Fitting a nanobody to a Deinococcus DUF1795 protein

This site on a DUF1795 domain-containing protein from Deinococcus poses a mixed chemical problem. Helices and strands present oily side chains beside polar and charged groups, and a binder must cover the former while compensating the latter for any water they lose. All structures and binding effects described here are computational predictions, not measurements.

Target sequence: MNRLTLTLAALLTAGAAHAERVALPNLPVSVDAPSLLELNAGGISKLFPGVNRPEAVLLTGDQRVVMSFEWRPTSLRTTEVGTLVQQFPAVLRKQVPNLKSLTQGALQLNGTQWAQFVITAPGKTGDVRREMLVTSAGGRMLILTISGLATDYTKNLGTILAFRNSLKVN

Starting nanobody sequence: QVQLVESGGGLVQAGGSLRLSCAASRSISSFVYIGWYRQAPGKQRELVADILITDRLNYADSVKGRFTIARDNAKNTAYLQMNSLKPEDTAVYYCNAERFFGSDVNLWGQGTQVTVSS

This is the structural model for those sequences.
């Protein structure tokens, strides 16, 4: 009787113990980020010291994988997102001349279509993997970049996929 | 550093034509957006024409049918063909471009003067 009652209470508690959903500041996006570190403006400035800074940056708990959001003023219609899958690979190959691999596709994430691009290129301490997701939000280009050493990306893959699959555009 | 360089401005009589060019200054990366803007004295900078990586074109109402934007991806160069020029087209014309990566995603040229005499 006690073990059956505890098992039922554990299932109800597990159903109530949800991943923490976060609305990202100044972005039309929410994500589940229970084990991620969200940087403040000072942290963003340190990691991205140039003039073109992401609106939001999250890190994996080991701080080895970076997830950055840009909401550019560039006009993009929702009907154009699929066109990017076809056109962007040429741009990426031209901008990353030592590219080792590029894959492209489209993802449906929580009612929103994203153009997806995954590239690998050499870095100082090993290959760097970047996953870029591009969509239209508020008629503007919204970009998520997930970046790290290929080995660190693999170590964090479960966290990265849970984060990515939780993306909701408002 | 990648920089944009405009050329092709000058003095022209009303009804005349000019072709503006916008090129990157060194080893060019691809653009995902190219736009031409203009600013007349005492006015705010306004969009004239742009082209997206999706090849979608947009023109200000004041230039439709007279101006044509184009890009040559092989040369990483954009053009603004300006026909049937009017005195109200007198302005400094600026090229704006966006790259996908890097600290210099949003690039502006220094501008080129277009003067249309009546």
């Amino acid at each position: 009787m006690n073990r059956l009652t505890l098992t039922l209470a554990a299932l109800l508690t597990a159903g109530a113990a949800h991943a923490e959903r976060v609305a990202l500041p100044n972005l039309p996006v929410s994500v589940d980020a229970p084990s991620l570190l969200e940087l403040n403006a000072g942290g963003i400035s340190k990691l991205f010291p140039g003039v073109n800074r992401p609106e939001a940056v999250l890190l994996t708990g080991d701080q080895r994988v970076v997830m950055s959001f840009e909401w550019r003023p560039t006009s993009l219609r929702t009907t154009e997102v699929g066109t990017l899958v076809q056109q962007f690979p040429a741009v990426l190959r031209k901008q990353v001349p030592n590219l080792k691999s590029l894959t492209q596709g489209a993802l449906q994430l929580n009612g929103t279509q994203w153009a997806q691009f995954v590239i690998t290129a050499p870095g100082k301490t090993g290959d760097v993997r970047r996953e870029m997701l591009v969509t239209s939000a508020g008629g503007r280009m919204l970009i998520l970049t997930i970046s790290g050493l290929a080995t660190d990306y693999t170590k964090n893959l479960g966290t990265i996929l849970a984060f990515r699959n939780s993306l909701k555009v408002n | 550093q990648v920089q944009l360089v405009e050329s092709g401005g000058g003095l022209v009589q009303a009804g005349g034509s000019l072709r503006l060019s916008c090129a990157a200054s060194r080893s060019i990366s691809s653009f995902v957006y190219i736009g031409w803007y203009r600013q007349a004295p005492g006015k705010q900078r306004e969009l004239v024409a742009d082209i997206l990586i999706t090849d979608r074109l947009n023109y200000a109402d004041s230039v439709k049918g007279r101006f044509t934007i184009a890009r040559d991806n092989a040369k990483n160069t954009a053009y603004l063909q300006m026909n049937s020029l009017k005195p109200e087209d007198t302005a400094v014309y600026y090229c704006n471009a966006e790259r996908f990566f890097g600290s210099d995603v949003n690039l502006w040229g220094q501008g080129t003067q277009v003067t249309v005499s009546s």

Numbering is sequential along each chain rather than following an antibody scheme. Substitutions are always in the nanobody, and each round is compared with the reference, the best design so far.

Round 1. Tyr33Arg + Ile53Phe alters CDR1 and CDR2. Tyr33 touches target Thr74, while Ile53 lies against target Gln87, Phe88 and Val91, with a backbone hydrogen bond to Gln87. The pair is predicted to bind better and becomes the reference. Arg33 finds no steady partner, but Phe53 settles against target Leu76, Thr83, Leu84 and Phe88. Its larger ring may cover this hydrophobic patch well enough to offset the lost hydrogen bond, though neither substitution is tested alone.

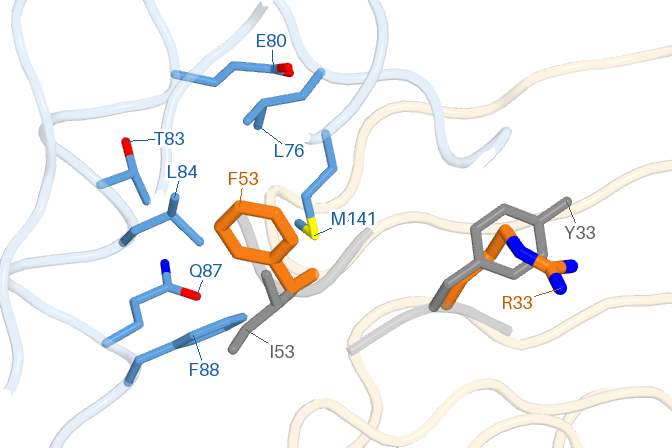
Ile53Phe + Tyr33Arg near target Leu76, Thr83, Leu84 and Phe88, with old side chains gray, new ones orange and target residues blue. In every panel, a dashed line is a polar contact in that particular model; the text follows the consensus of the predictions, so the two can differ.

Round 2. Phe101Gly removes a CDR3 ring that contacts target Leu92, Gln95, Val96, Ile119, Arg130 and Met132. Predicted binding is about the same, and the reference stays. Gly101 only grazes target Arg72. The contacts do not explain why so large a loss is tolerated.

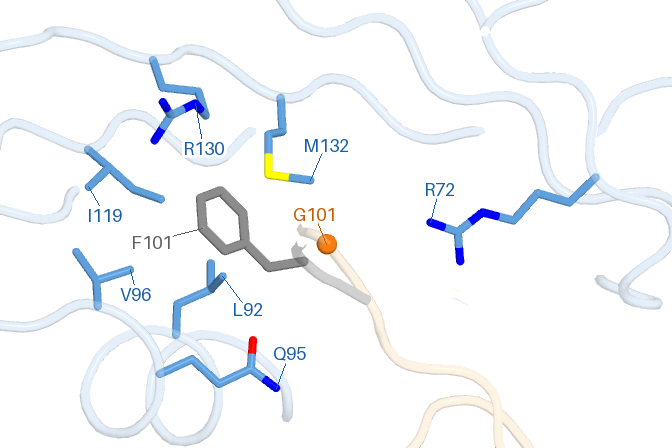
Phe101Gly with target Arg72, Leu92, Gln95, Val96 and Met132.

Round 3. Phe53Tyr + Phe101Tyr adds a hydroxyl to both the ring beside target Leu76 and Leu84 and the ring beside target Leu92 and Met132. This variant underperforms in silico. Tyr101 keeps the old contacts and adds a hydrogen bond to target Arg130, whereas Tyr53 gains target Gln87 but leaves Leu76 and Thr83. A poorer fit at 53 is a plausible cause, but the pairing leaves that open.

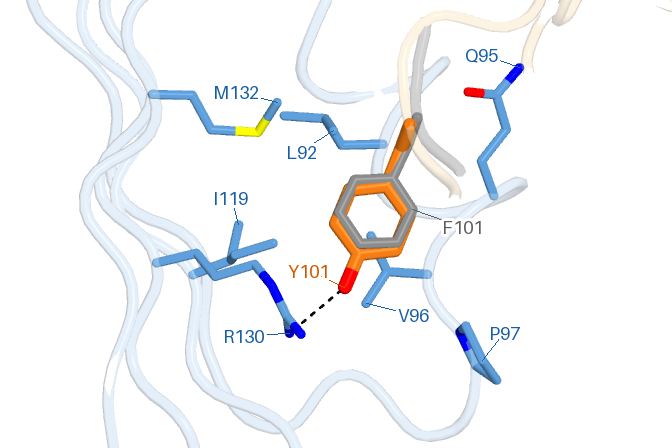
Phe101Tyr with target Leu92, Gln95, Arg130 and Met132.

Round 4. Arg56Lys changes a CDR2 residue that forms a salt bridge with target Glu80 and a hydrogen bond to Ser75, while lying against the like-charged Arg77. The variant is predicted to bind far worse, and no reliable bound structure emerges. Since lysine keeps the charge, arginine's advantage probably lies in its flat guanidinium group, which can donate hydrogen bonds in several directions.

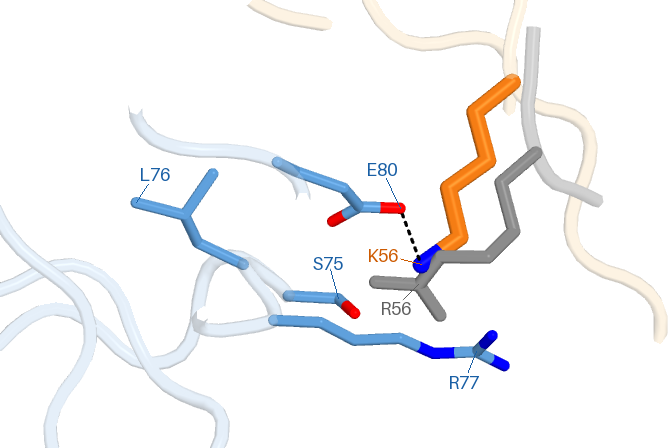
Arg56Lys with target Ser75, Arg77 and Glu80.

Round 5. Arg56Asp + Glu98Asn + Phe101Ala replaces the partner of target Glu80, the ring beside target Leu92, and a CDR3 glutamate that forms a salt bridge with target Arg72 and a hydrogen bond to Thr74. The combination underperforms by a wide margin in silico. Its placement is uncertain, but giving up both salt bridges is a likely cause.

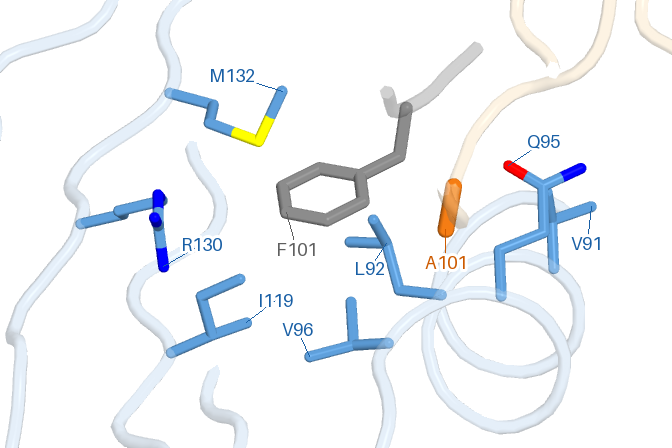
Phe101Ala, laid onto the earlier design's pose, with target Leu92, Gln95, Val96 and Met132.

Round 6. Val105Pro alters a CDR3 residue resting against target Asn52 and Arg72. It outperforms the reference in silico and is carried forward. Pro105 touches the same residues, so new partners do not explain the gain. Proline restricts the backbone and may hold the loop nearer its bound shape.

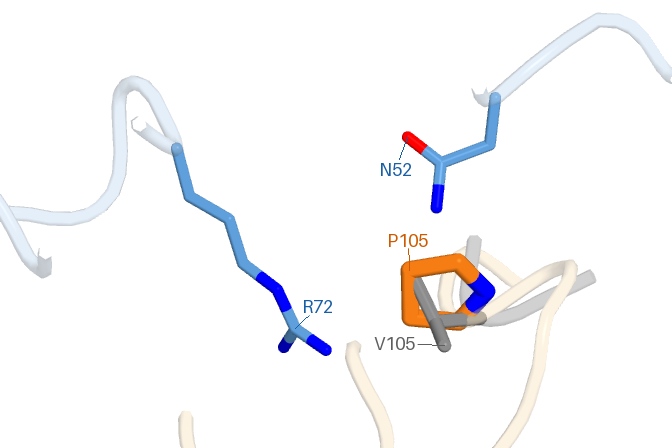
Val105Pro with target Asn52 and Arg72.

Round 7. Phe53Asn puts a small amide in place of the ring that meets target Leu76, Thr83, Leu84 and Phe88. The result is predicted to bind worse. Asn53 merely brushes target Leu84, Gln87, Phe88 and Val91. This lone substitution suggests that the patch favors a large nonpolar side chain.

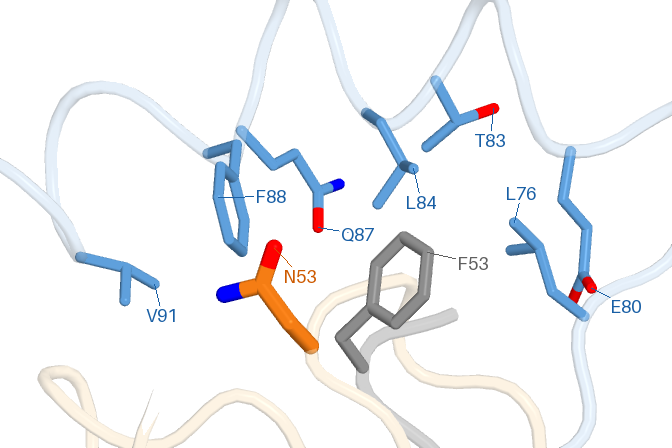
Phe53Asn with target Leu76, Leu84, Gln87 and Phe88.

Round 8. Ser29Val + Arg56Asp changes a CDR1 serine that scarcely reaches target Val91, together with the arginine bridging target Ser75 and Glu80. Binding is predicted to be far worse, with no trustworthy pose. Aspartate would face Glu80 with a like charge, and round 4 already shows this position to be sensitive. The effect of Val29 cannot be separated.

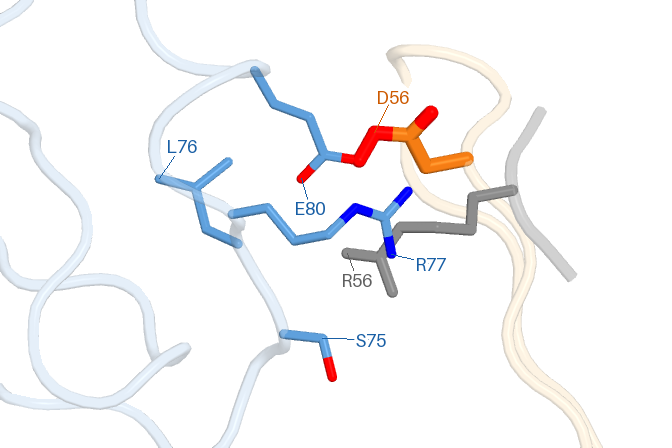
Arg56Asp with target Ser75, Arg77 and Glu80.

Round 9. Leu52Ser + Asp55Gly + Phe100Ile spans CDR2 and CDR3. Leu52 grazes target Ser75, and Asp55 has no steady partner. Phe100 contacts target Phe88, Leu92, Phe117, Met132 and Val134, and its backbone hydrogen-bonds to Arg72. The trio is predicted to bind better and becomes the reference. Ser52 and Gly55 make little or no contact. Ile100 keeps the backbone bond and nestles among target Leu84, Phe88, Val134 and Met141. Meanwhile, the nanobody's Phe101 leaves target Val96 and Ile119 for Phe88 and Phe117. The smaller, branched residue may let both side chains fit more snugly, although the CDR2 changes could also contribute.

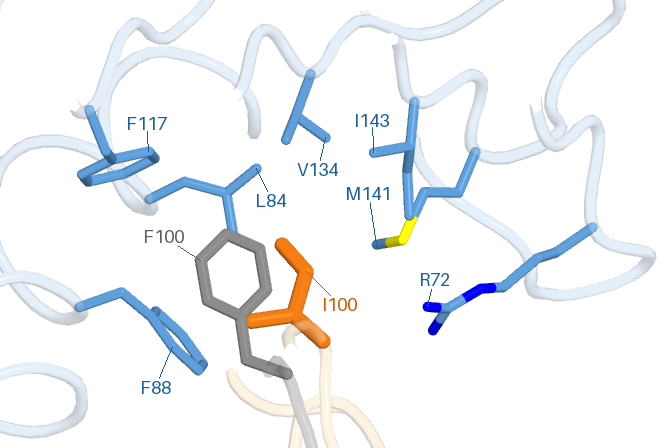
Phe100Ile with target Leu84, Phe88, Val134 and Met141.

Round 10. Ile100Phe + Pro105Val restores two starting residues, replacing the isoleucine beside target Leu84 and Met141 and the proline beside target Asn52 and Arg72. In silico, the variant underperforms. Phe100 resumes its former contacts, and Val105 loses target Asn52. The nanobody's Phe101 gives up target Phe88, Phe117 and its backbone bond to Gln95. This supports Ile100 and Pro105 as a pair, without isolating the isoleucine.

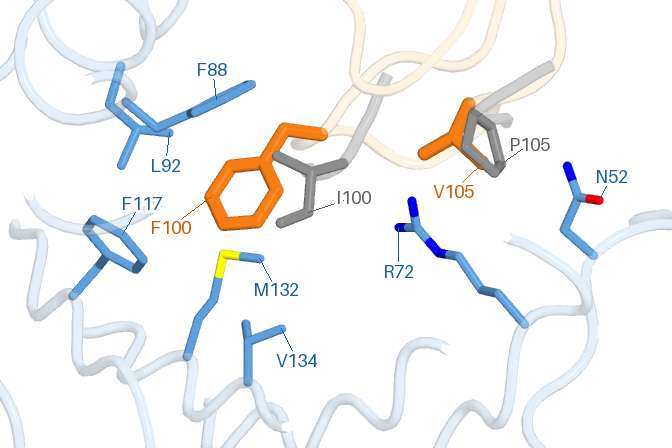
Ile100Phe + Pro105Val with target Asn52, Arg72, Phe88 and Phe117.

Round 11. Ser30Thr + Phe53Tyr + Arg99Lys touches all three CDRs. Ser30 contacts target Val91, Phe53 covers the patch around target Leu84, and Arg99 makes a backbone hydrogen bond to target Arg72. The variant is predicted to bind far worse and cannot be placed reliably. Tyr53 recurs from round 3, making it a suspect, but any of the three could be responsible.

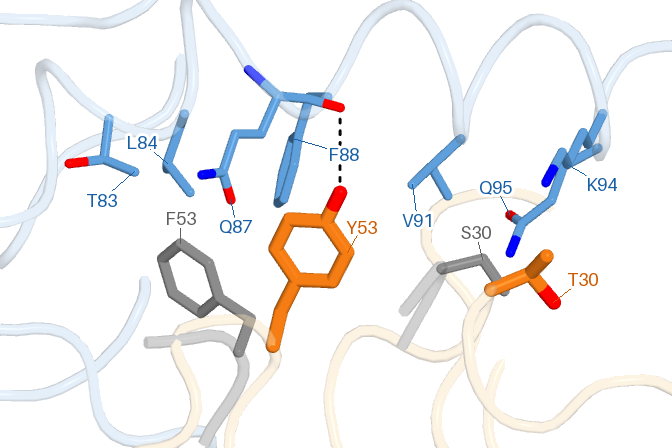
Phe53Tyr + Ser30Thr with target Thr83, Leu84, Phe88 and Val91.

Round 12. Phe31Tyr + Glu98Tyr changes a CDR1 ring in slight contact with target Phe88 and the glutamate that holds target Arg72 and Thr74. This pair underperforms heavily in silico. There is no dependable structure to inspect, but neutral tyrosine cannot supply the salt bridge.

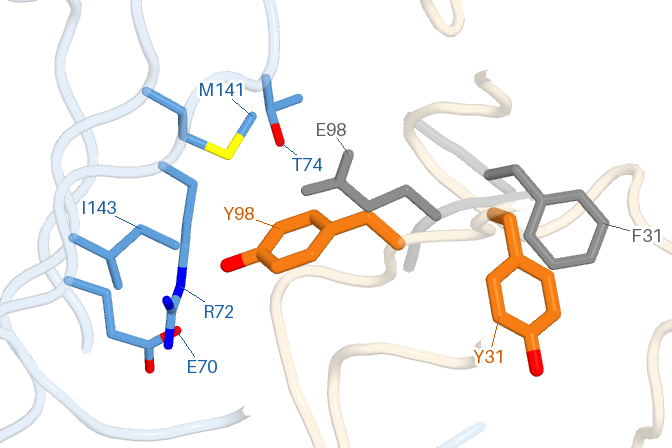
Glu98Tyr + Phe31Tyr with target Arg72, Thr74 and Met141.

Round 13. Glu98Thr alone replaces the partner of target Arg72 and Thr74. It is predicted to bind far worse. Thr98 only skims Thr74, while the nanobody's Ile100 loses target Val134 and Phe101 loses its backbone bond to target Gln95. The glutamate appears to help seat the surrounding loop.

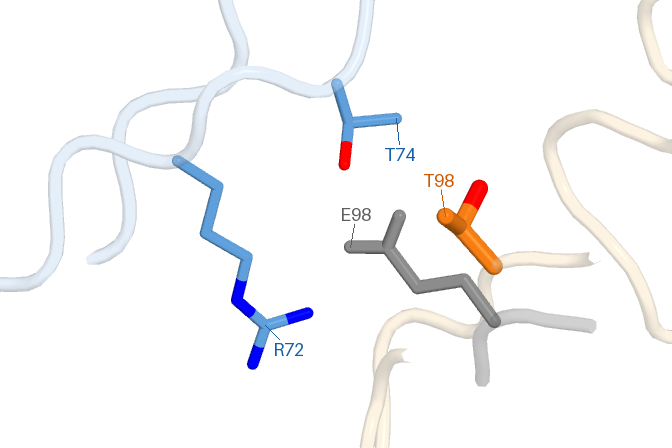
Glu98Thr with target Arg72 and Thr74.

Round 14. Val32His + Phe53Gln + Pro105Glu puts polar groups where Val32 meets target Met141, Phe53 meets target Leu84 and Phe88, and Pro105 meets target Asn52 and Arg72. Predicted binding is far worse, and the pose is unresolved. Losing the ring and the proline would fit rounds 6 and 7, though individual effects remain unknown.

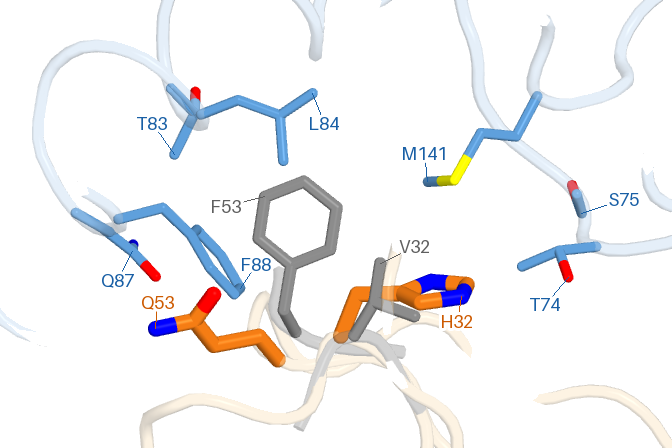
Phe53Gln + Val32His, laid onto the earlier design's pose, with target Leu84, Phe88 and Met141.

Round 15. Glu98Trp exchanges the carboxylate bound to target Arg72 and Thr74 for a bulky ring. The design underperforms sharply in silico. Trp98 lies along target Arg72, Pro73 and Thr74 but makes neither polar bond, and the neighboring CDR3 contacts lost in round 13 disappear again. Bulk does not seem to compensate for the missing charge and hydrogen bond.

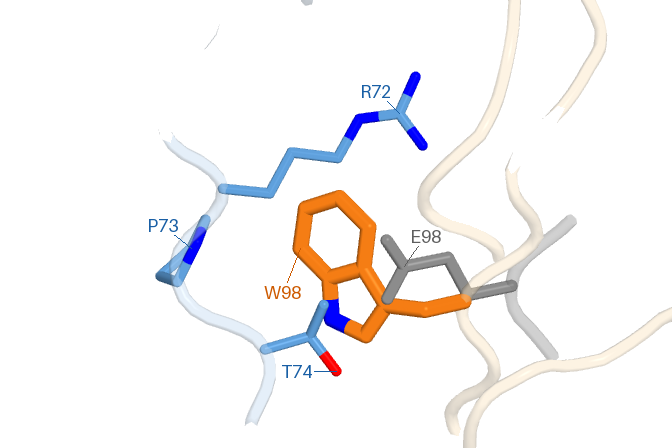
Glu98Trp with target Arg72, Pro73 and Thr74.

The best design is that of round 9, carrying Tyr33Arg + Leu52Ser + Ile53Phe + Asp55Gly + Phe100Ile + Val105Pro. It is predicted to bind far better than the starting nanobody, and its interface is modelled with confidence.

Final nanobody sequence: QVQLVESGGGLVQAGGSLRLSCAASRSISSFVRIGWYRQAPGKQRELVADISFTGRLNYADSVKGRFTIARDNAKNTAYLQMNSLKPEDTAVYYCNAERIFGSDPNLWGQGTQVTVSS

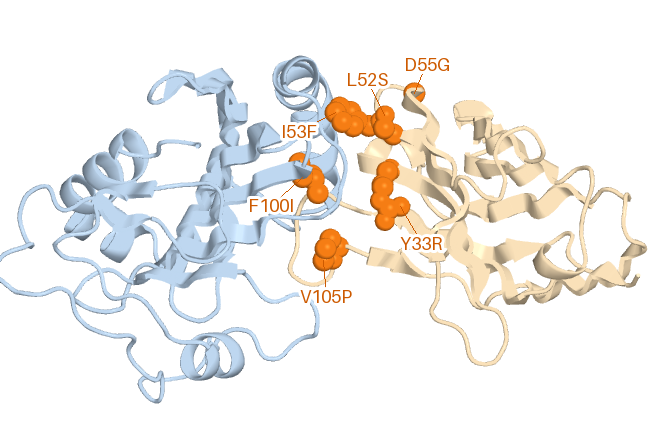
The final complex, with the target pale blue, the nanobody pale orange and side chains that differ from the start as orange spheres.

For this target, the predictions favor two charged anchors on the binder: Arg56 against target Glu80 and Ser75, and Glu98 against target Arg72 and Thr74. Alongside them, they favor a nonpolar ring at 53 over target Leu76, Leu84 and Phe88, and proline at 105 beside target Asn52 and Arg72. Isoleucine appears to suit position 100, facing target Val134 and Met141, though it is only tested with other substitutions. Phe101 looks well buried, yet glycine is tolerated there in an earlier design. The changes to avoid are polar side chains at 53, neutral residues at 98, and replacement of Arg56, even by lysine.